# Mutating a minibinder against a bacterial acyl carrier protein

Target, a bacterial acyl carrier protein: MQEDEVYKKVSEYLTTQFQIPPEKITPQALLFKDLELDSIDALDWFAAMESQIGLPIIEKELKTIRTVEDVVNYVVRNLK

Starting design, an 88-residue minibinder: MTKEERIEKIKKKLNKREYKEGFDILFGGELYSEEEYEKALEALFSFSSELKADPLSKEEFKYLSKREKKFYNVMEFFYDKYLKKKFQ

Here is the predicted structure of the unmutated complex.
């Protein structure tokens, strides 16, 4: 799946599931600080992706995720 | 122990900082030492194992807040998919 397509889907999820205003969603936005998500929300999100689209949960890579683009890159990198 | 007392005990644990911090460590909210990371995962594993051994009934689950329900479900999923294998 291409990076542009993944970014659009990530943005849609953030707006629909977490009610984050679209104007706050940029590649550089910090998930916790800027978008005010918490880790339980983030894990619920990754659990949904694992269940629905088969995205693997790789603990060591999750540690590096800070921004929206980090999530996008994780998905592009790990989704077959 | 009464049903109400059990529910309150579970709710207390779901709201404990150390379990919440375990999930924060997984997503790199702040850089943590490897030792802090492993301790957080062990705490999550211990709590998840307890709930797996004596899960809440559907009736008991209804007493949880929306947030507590989300945490409970995430913890159960993460145990089944990850923590159980890591700590075998």
């Amino acid at each position: 799946m291409q990076e542009d397509e993944v970014y659009k889907k990530v943005s849609e999820y953030l707006t629909t599931q977490f009610q984050i205003p679209p104007e706050k969603i940029t590649p550089q936005a910090l998930l916790f600080k800027d978008l005010e998500l918490d880790s339980i929300d983030a894990l619920d999100w990754f659990a949904a992706m694992e269940s629905q689209i088969g995205l693997p949960i790789i603990e060591k890579e999750l540690k590096t995720i800070r921004t929206v683009e980090d999530v996008v890159n994780y998905v592009v990198r790990n989704l077959k | 122990m009464t049903k109400e007392e059990r529910i309150e005990k579970i709710k207390k644990k779901l709201n404990k900082r150390e379990y919440k911090e375990g999930f924060d460590i997984l997503f790199g909210g702040e850089l943590y030492s490897e030792e802090e990371y492993e301790k957080a995962l062990e705490a999550l594993f211990s709590f998840s194992s307890e709930l797996k051994a004596d899960p809440l009934s559907k009736e008991e689950f209804k007493y949880l807040s929306k947030r507590e329900k989300k945490f409970y479900n995430v913890m159960e999923f993460f145990y089944d998919k990850y923590l159980k294998k890591k700590f075998q």

The site is mostly helical. The target's F32, I40, A42, L43, A47, I57 and L62 offer nonpolar surface, bordered by the acids D38, D41, D44, E50 and E59. The binder meets it mainly with helix 2, which carries F23 and F27, and helix 5, whose contacts run from R67 to K81.

The structures and changes in binding described here may be plausible, but all are computed and none is measured. Every mutation is in the binder, and each mutant is built on and compared with the running best, initially the starting design.

## 1. L31F/F78L

L31F/F78L is predicted to be neutral and is not kept. In helix 2, F31 reaches the target's R66, whereas the leucine had no stable contact. In helix 5, L78 rests against the target's L43 just as the phenylalanine did, suggesting that this contact needs no aromatic ring.

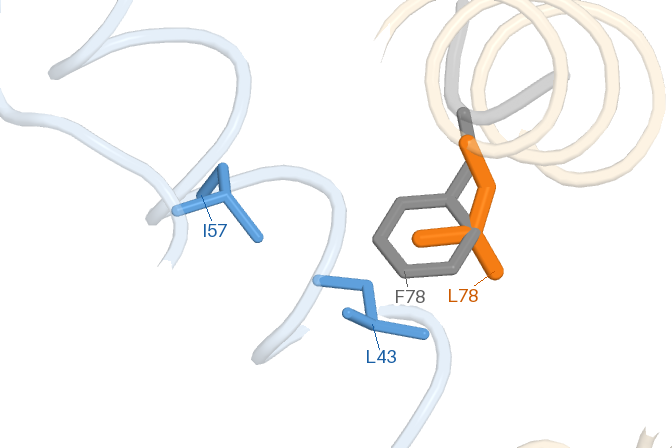
F78L beside the target's L43 and I57, with the old side chain in gray, the new one in orange and target residues in blue. Only one of the repeated predictions is pictured each time, with dashes for its possible hydrogen bonds; the text follows the consensus of the predictions, so the two can differ.

## 2. G28I

With G28I, predicted binding is essentially unchanged, and the glycine stays. G28, in helix 2, only brushes the target's K63 and R66. Isoleucine adds a branched nonpolar side chain, but it merely grazes the same R66 and buries little target surface.

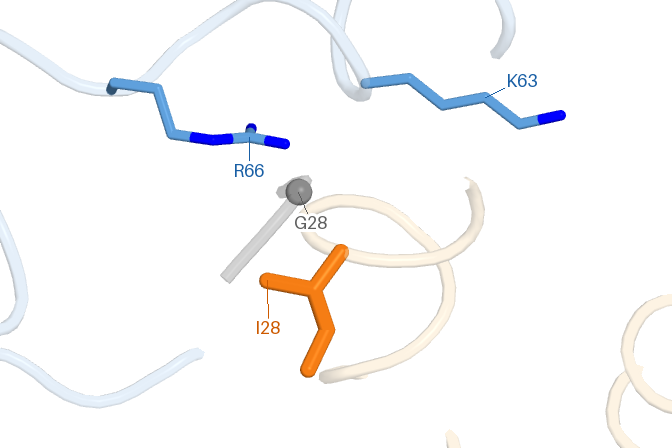
G28I with the target's K63 and R66.

## 3. F27W/K86R

F27W/K86R leaves the modelled interaction about as strong as before and is set aside. The binder's F27 sits in a pocket formed by the target's F32, A42, L43, F46, L62 and I65. Tryptophan keeps these contacts and donates a hydrogen bond to the backbone of the target's S39, so there seems to be room for a larger ring. Near the end of helix 5, R86 loses the lysine's faint contact with the target's E59.

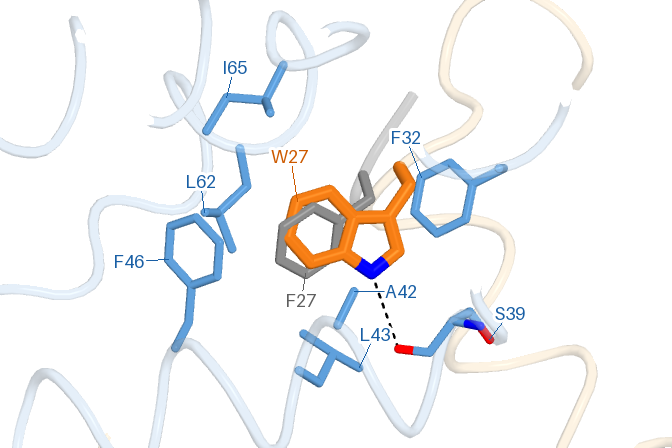
F27W among the target's F32, S39, A42, L43, F46, L62 and I65.

## 4. F71Y/L83I

F71Y/L83I, both in helix 5, is predicted to be neutral and is not carried forward. Tyrosine leans on the target's I40 as phenylalanine did, and its hydroxyl finds no partner on the target. Neither side chain at binder position 83 makes a lasting contact. The binder's F78 also reaches the target's A47, with no evident net gain.

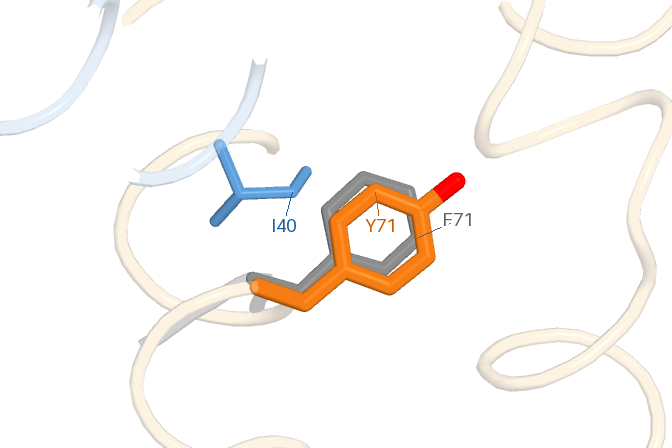
F71Y next to the target's I40.

## 5. F27Y/R67G

F27Y/R67G is predicted to bind worse and is dropped. The complex cannot be modelled reliably, so only the former contacts can guide an explanation. Tyrosine would bring a hydroxyl to the nonpolar pocket around the target's F32 and L43. Glycine removes the arginine's salt bridges to the target's D38 and D41 and its contact with I40, and may loosen binder helix 5. Either mutation could be responsible.

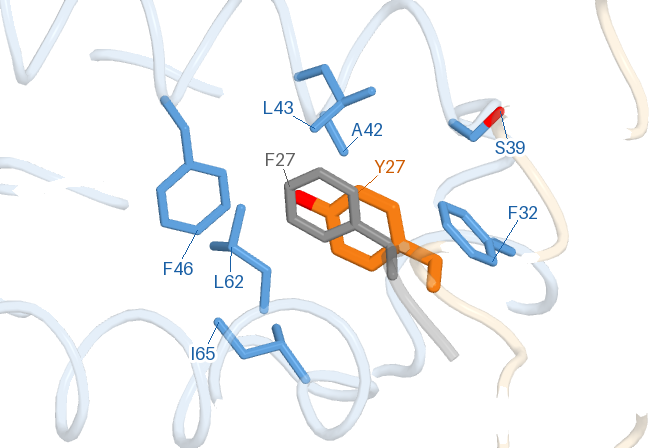
F27Y with the target's F32, A42, L43, F46, L62 and I65.

## 6. F27I/Y82N

Predicted binding holds level with F27I/Y82N, and the starting design remains the running best. I27 keeps the target's F32, A42, L43 and F46 and adds S39, but falls short of L62 and I65. The binder's G28 and G29 form backbone hydrogen bonds with the target's K63, and G28 also with L62, which may compensate. N82 skims the target's I57, where tyrosine had no stable contact, and the binder's R67 slips off the target's I40.

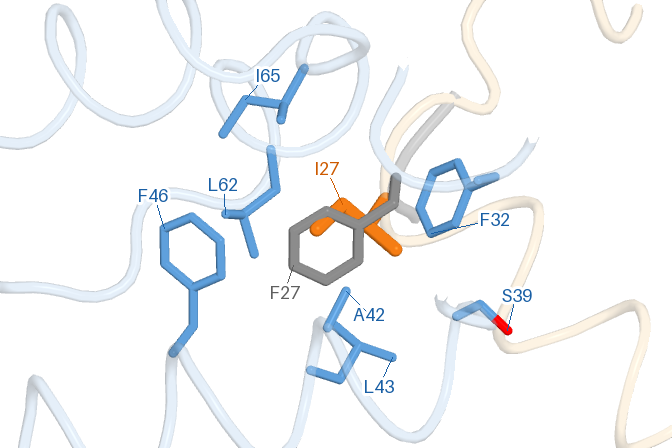
F27I among the target's F32, S39, A42, L43, F46, L62 and I65.

## 7. F77W/Y82F

F77W/Y82F is predicted to bind better and becomes the running best. Both positions are in helix 5. W77 lays a broader ring over the target's A47 and I57, giving up the phenylalanine's packing against E50. F82, lacking the hydroxyl, settles against the target's I57 and E59, which tyrosine did not engage. The binder's L26 loses the target's L43. Better cover around the target's I57 is a plausible cause, though the two mutations' shares cannot be separated.

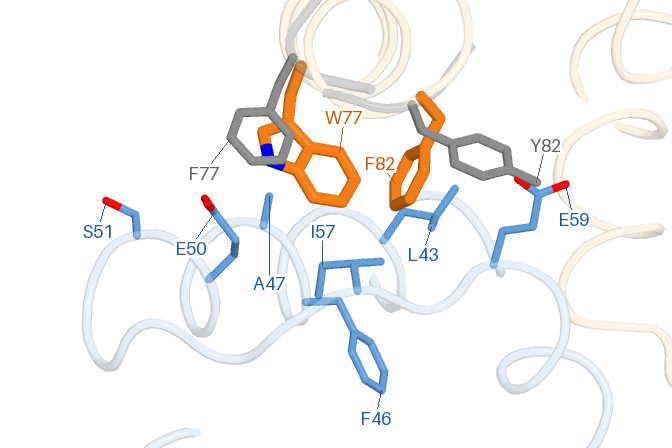
F77W and Y82F with the target's L43, A47, E50, I57 and E59.

## 8. G28I/F71E

The modelled interaction gets stronger with G28I/F71E, and both mutations are carried forward. I28 now meets the target's F32, where glycine only brushed R66. E71 still lies against the target's I40, presumably through its methylene groups. The binder's F23 and V74 also gain the target's I40, and W77 gains L43, while the binder's D24 loses a backbone hydrogen bond to the target's S39.

The gain may come from this tighter nonpolar packing. G28I alone was predicted to be neutral in mutant 2, but the background differed, so F71E cannot take sole credit.

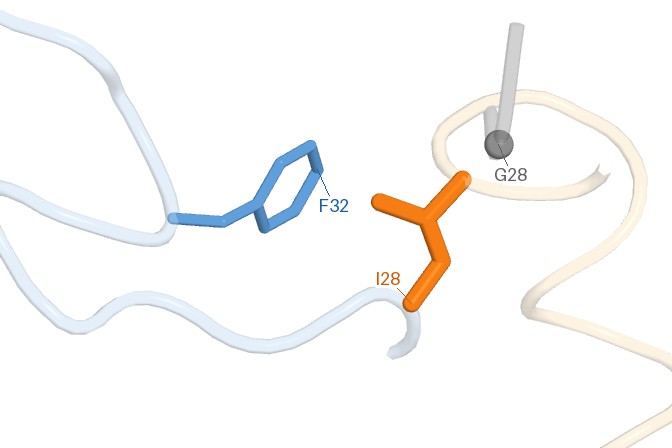
G28I next to the target's F32.

## 9. Y19L/F23I

Y19L/F23I, both in helix 2, is predicted to be deleterious and is discarded. The binder's F23 spans the target's I40 and L43, whereas the shorter isoleucine touches S39 and I40 and leaves L43. That lost cover may be the cost, and new packing of the binder's K81 against the target's E50 does not offset it. Binder position 19 has no lasting target contact in either form, but could matter through the fold.

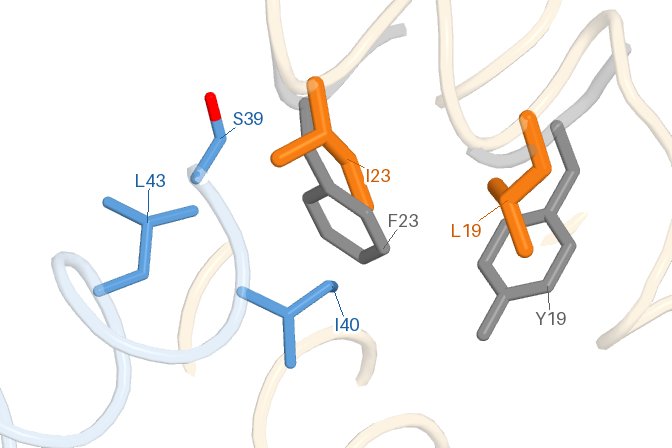
F23I and Y19L, shown with the target's S39, I40 and L43.

## 10. K70H

K70H is predicted to bind far worse, so the lysine stays. In helix 5, K70 runs along the target's I40 and D44 and ends in a salt bridge with D41. Histidine, shorter and mostly uncharged, loses the bridge and keeps only glancing contacts. The binder's R67 also leaves the target's I40, although L26 regains L43. This acidic edge appears to need a long, positively charged side chain.

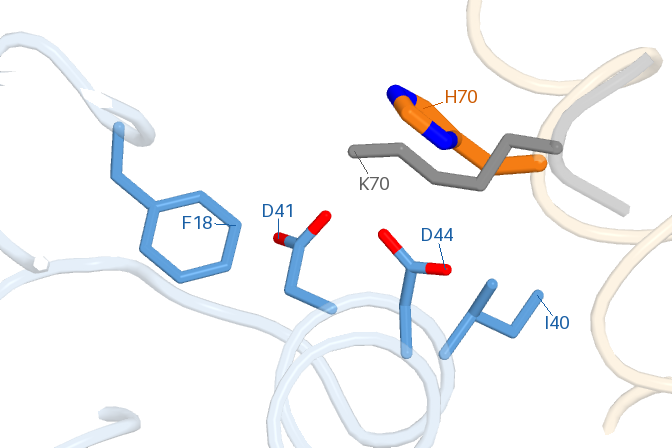
K70H with the target's F18, I40, D41 and D44.

## 11. W77E

With W77E the modelled interaction gets much weaker, and the mutant is rejected. No dependable bound structure emerges. In the running best, the binder's W77 covers the target's L43, A47 and I57 and hydrogen-bonds to E50. Glutamate would strip the ring from this nonpolar patch and put a negative charge near the target's E50, and both effects probably contribute.

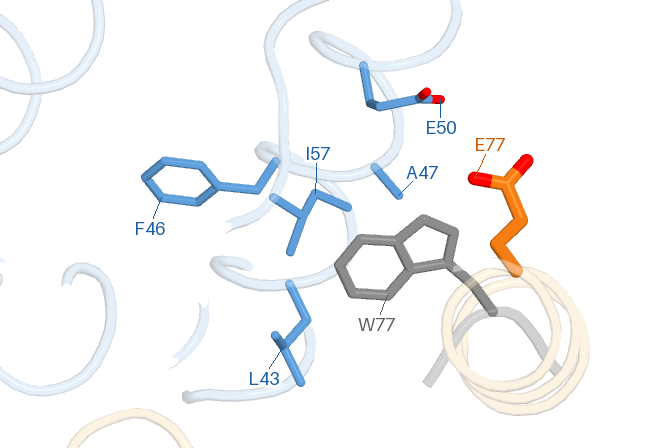
W77E with the target's L43, F46, A47, E50 and I57.

## 12. F82H

F82H is predicted to be neutral, and phenylalanine is retained. The smaller, more polar ring holds on to the target's I57 but lets go of E59. Elsewhere, the binder's L26 gains the target's L43 and L62, the binder's E34 forms a salt bridge with the target's K60, and the binder's I28 leaves the target's F32. These shifts may roughly cancel.

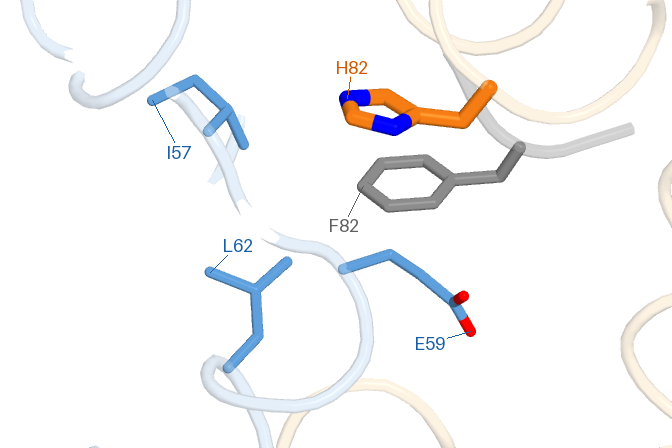
F82H with the target's I57, E59 and L62.

## 13. F27V/F82Y

F27V/F82Y is predicted to bind worse and goes no further. V27 keeps the target's F32, S39 and L43 but loses A42, L62 and a backbone hydrogen bond to R66. Y82 hydrogen-bonds to the target's E59 but abandons I57, and the binder's W77 leaves the target's L43. Restored contacts from the binder's D24 and K81, to the target's S39 and E50 respectively, do not compensate. Valine may underfill a pocket that tolerated isoleucine, but the loss could equally come from Y82.

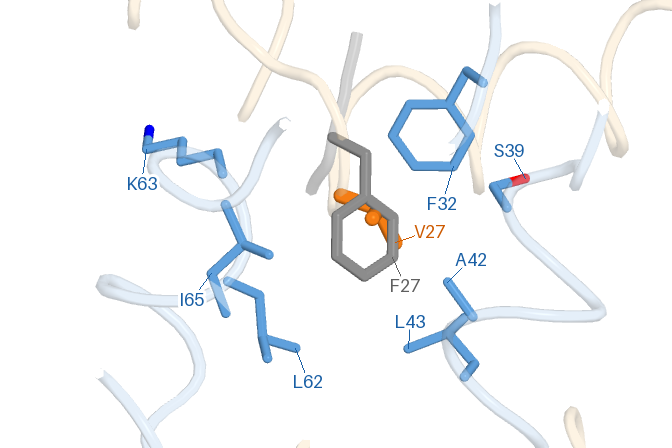
F27V with the target's F32, S39, A42, L43 and L62.

## 14. F82M

F82M is predicted to be deleterious and is not kept. Methionine touches the target's I57 and E59 just as phenylalanine does. The binder's I28 loses the target's F32, but its D24, L26 and W77 gain the target's S39, L43 and F46 respectively, so the contacts do not explain the result. Since histidine was tolerated, a rigid ring may suit this spot better than a flexible chain.

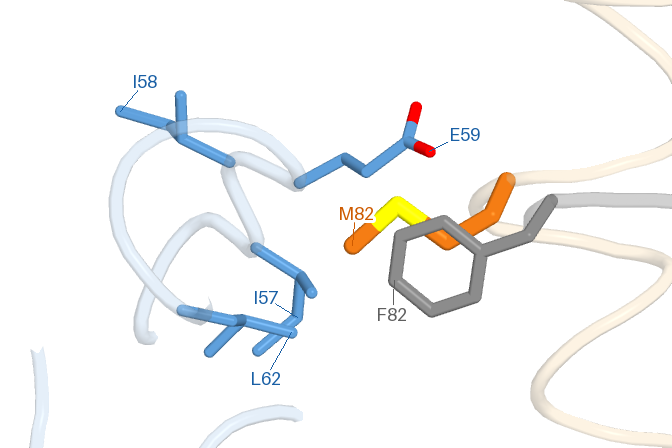
F82M with the target's I57, I58, E59 and L62.

## 15. K13I

K13I is predicted to be beneficial and joins the running best. The position is in helix 1, where neither side chain has a stable target contact. In the new model, the binder's L26 gains the target's L43 and L62 and the binder's Y37 packs against the target's E59, while the binder's I28 leaves the target's F32. The effect is presumably indirect, though similar L26 contacts came with no predicted gain in mutant 12.

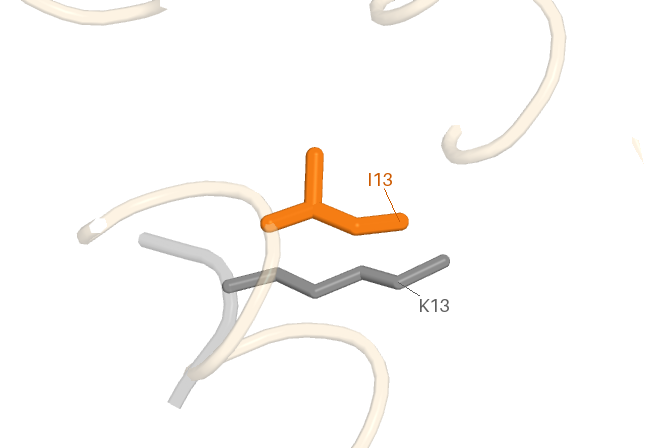
K13I, with no target residue near enough to draw.

## 16. M75Y

The modelled interaction gets weaker with M75Y, and methionine stays. The position lies in helix 5 but makes no lasting target contact before or after, so the contacts offer no explanation. The bulkier ring might disturb the binder's own packing.

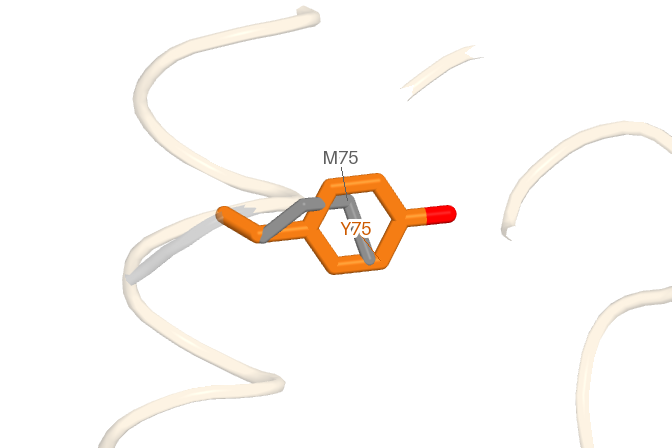
M75Y, with no target residue close enough to show.

## 17. S46E/K85P

S46E/K85P is predicted to bind better and becomes the running best. Binder position 46 is in helix 3 and position 85 near the end of helix 5, and neither engages the target before or after. The contacts do not account for the gain, and neither mutation is tested alone.

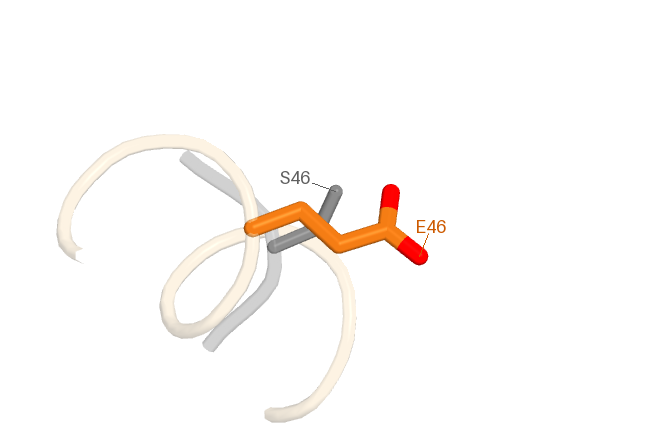
S46E, with no target residue within drawing range.

## The resulting design

The overall best is mutant 17: MTKEERIEKIKKILNKREYKEGFDILFIGELYSEEEYEKALEALFEFSSELKADPLSKEEFKYLSKREKKEYNVMEWFYDKFLKPKFQ

It carries K13I/G28I/S46E/F71E/F77W/Y82F/K85P and is predicted to bind far better than the starting design, with a confidently modelled interface.

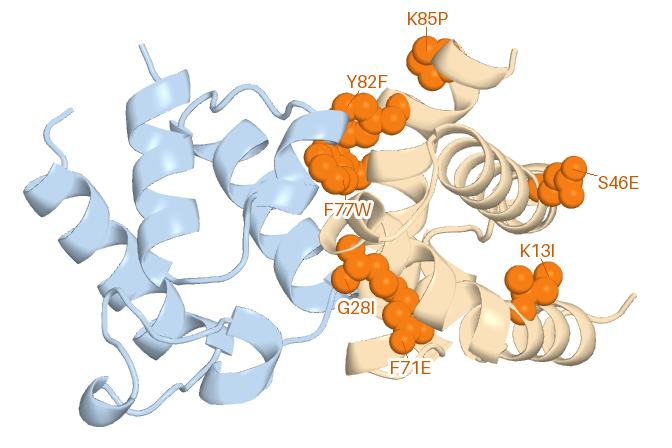
The whole final complex, with the target in pale blue, the binder in pale orange and side chains that differ from the start as orange spheres.

## What this target wants from a binder

The predictions favor nonpolar cover centered on the target's L43. From binder helix 2, F23 spans the target's I40 and L43, L26 meets L43 and L62, and F27 fills the pocket beside F32 and A42. Binder position 27 seems to want a sizeable hydrophobic side chain: tryptophan and isoleucine appear in mutants predicted to be neutral. From helix 5, V74 lies over the target's I40 and L43. The predictions favor a large aromatic at binder position 77, over the target's A47 and I57, and phenylalanine or histidine at 82, against I57.

Around this core, they favor long basic side chains facing the target's acids. The clearest case is the binder's K70 with the target's D41, and R67 and K81 likewise pair with the target's D38/D41 and E50. Further polar links join the binder's D24, E30 and Y37 to the target's S39, R66 and E59 respectively. Binder position 71 appears tolerant, touching the target's I40 as phenylalanine, tyrosine or glutamate.

The predictions argue most strongly against histidine at binder position 70 and glutamate at 77, and also against methionine at 82 and tyrosine at 75. F23I, F27V, F27Y and R67G deserve caution, though each is seen only in a double mutant. Positions away from the target also shift predicted binding, so they are worth exploring even where contacts give no guidance.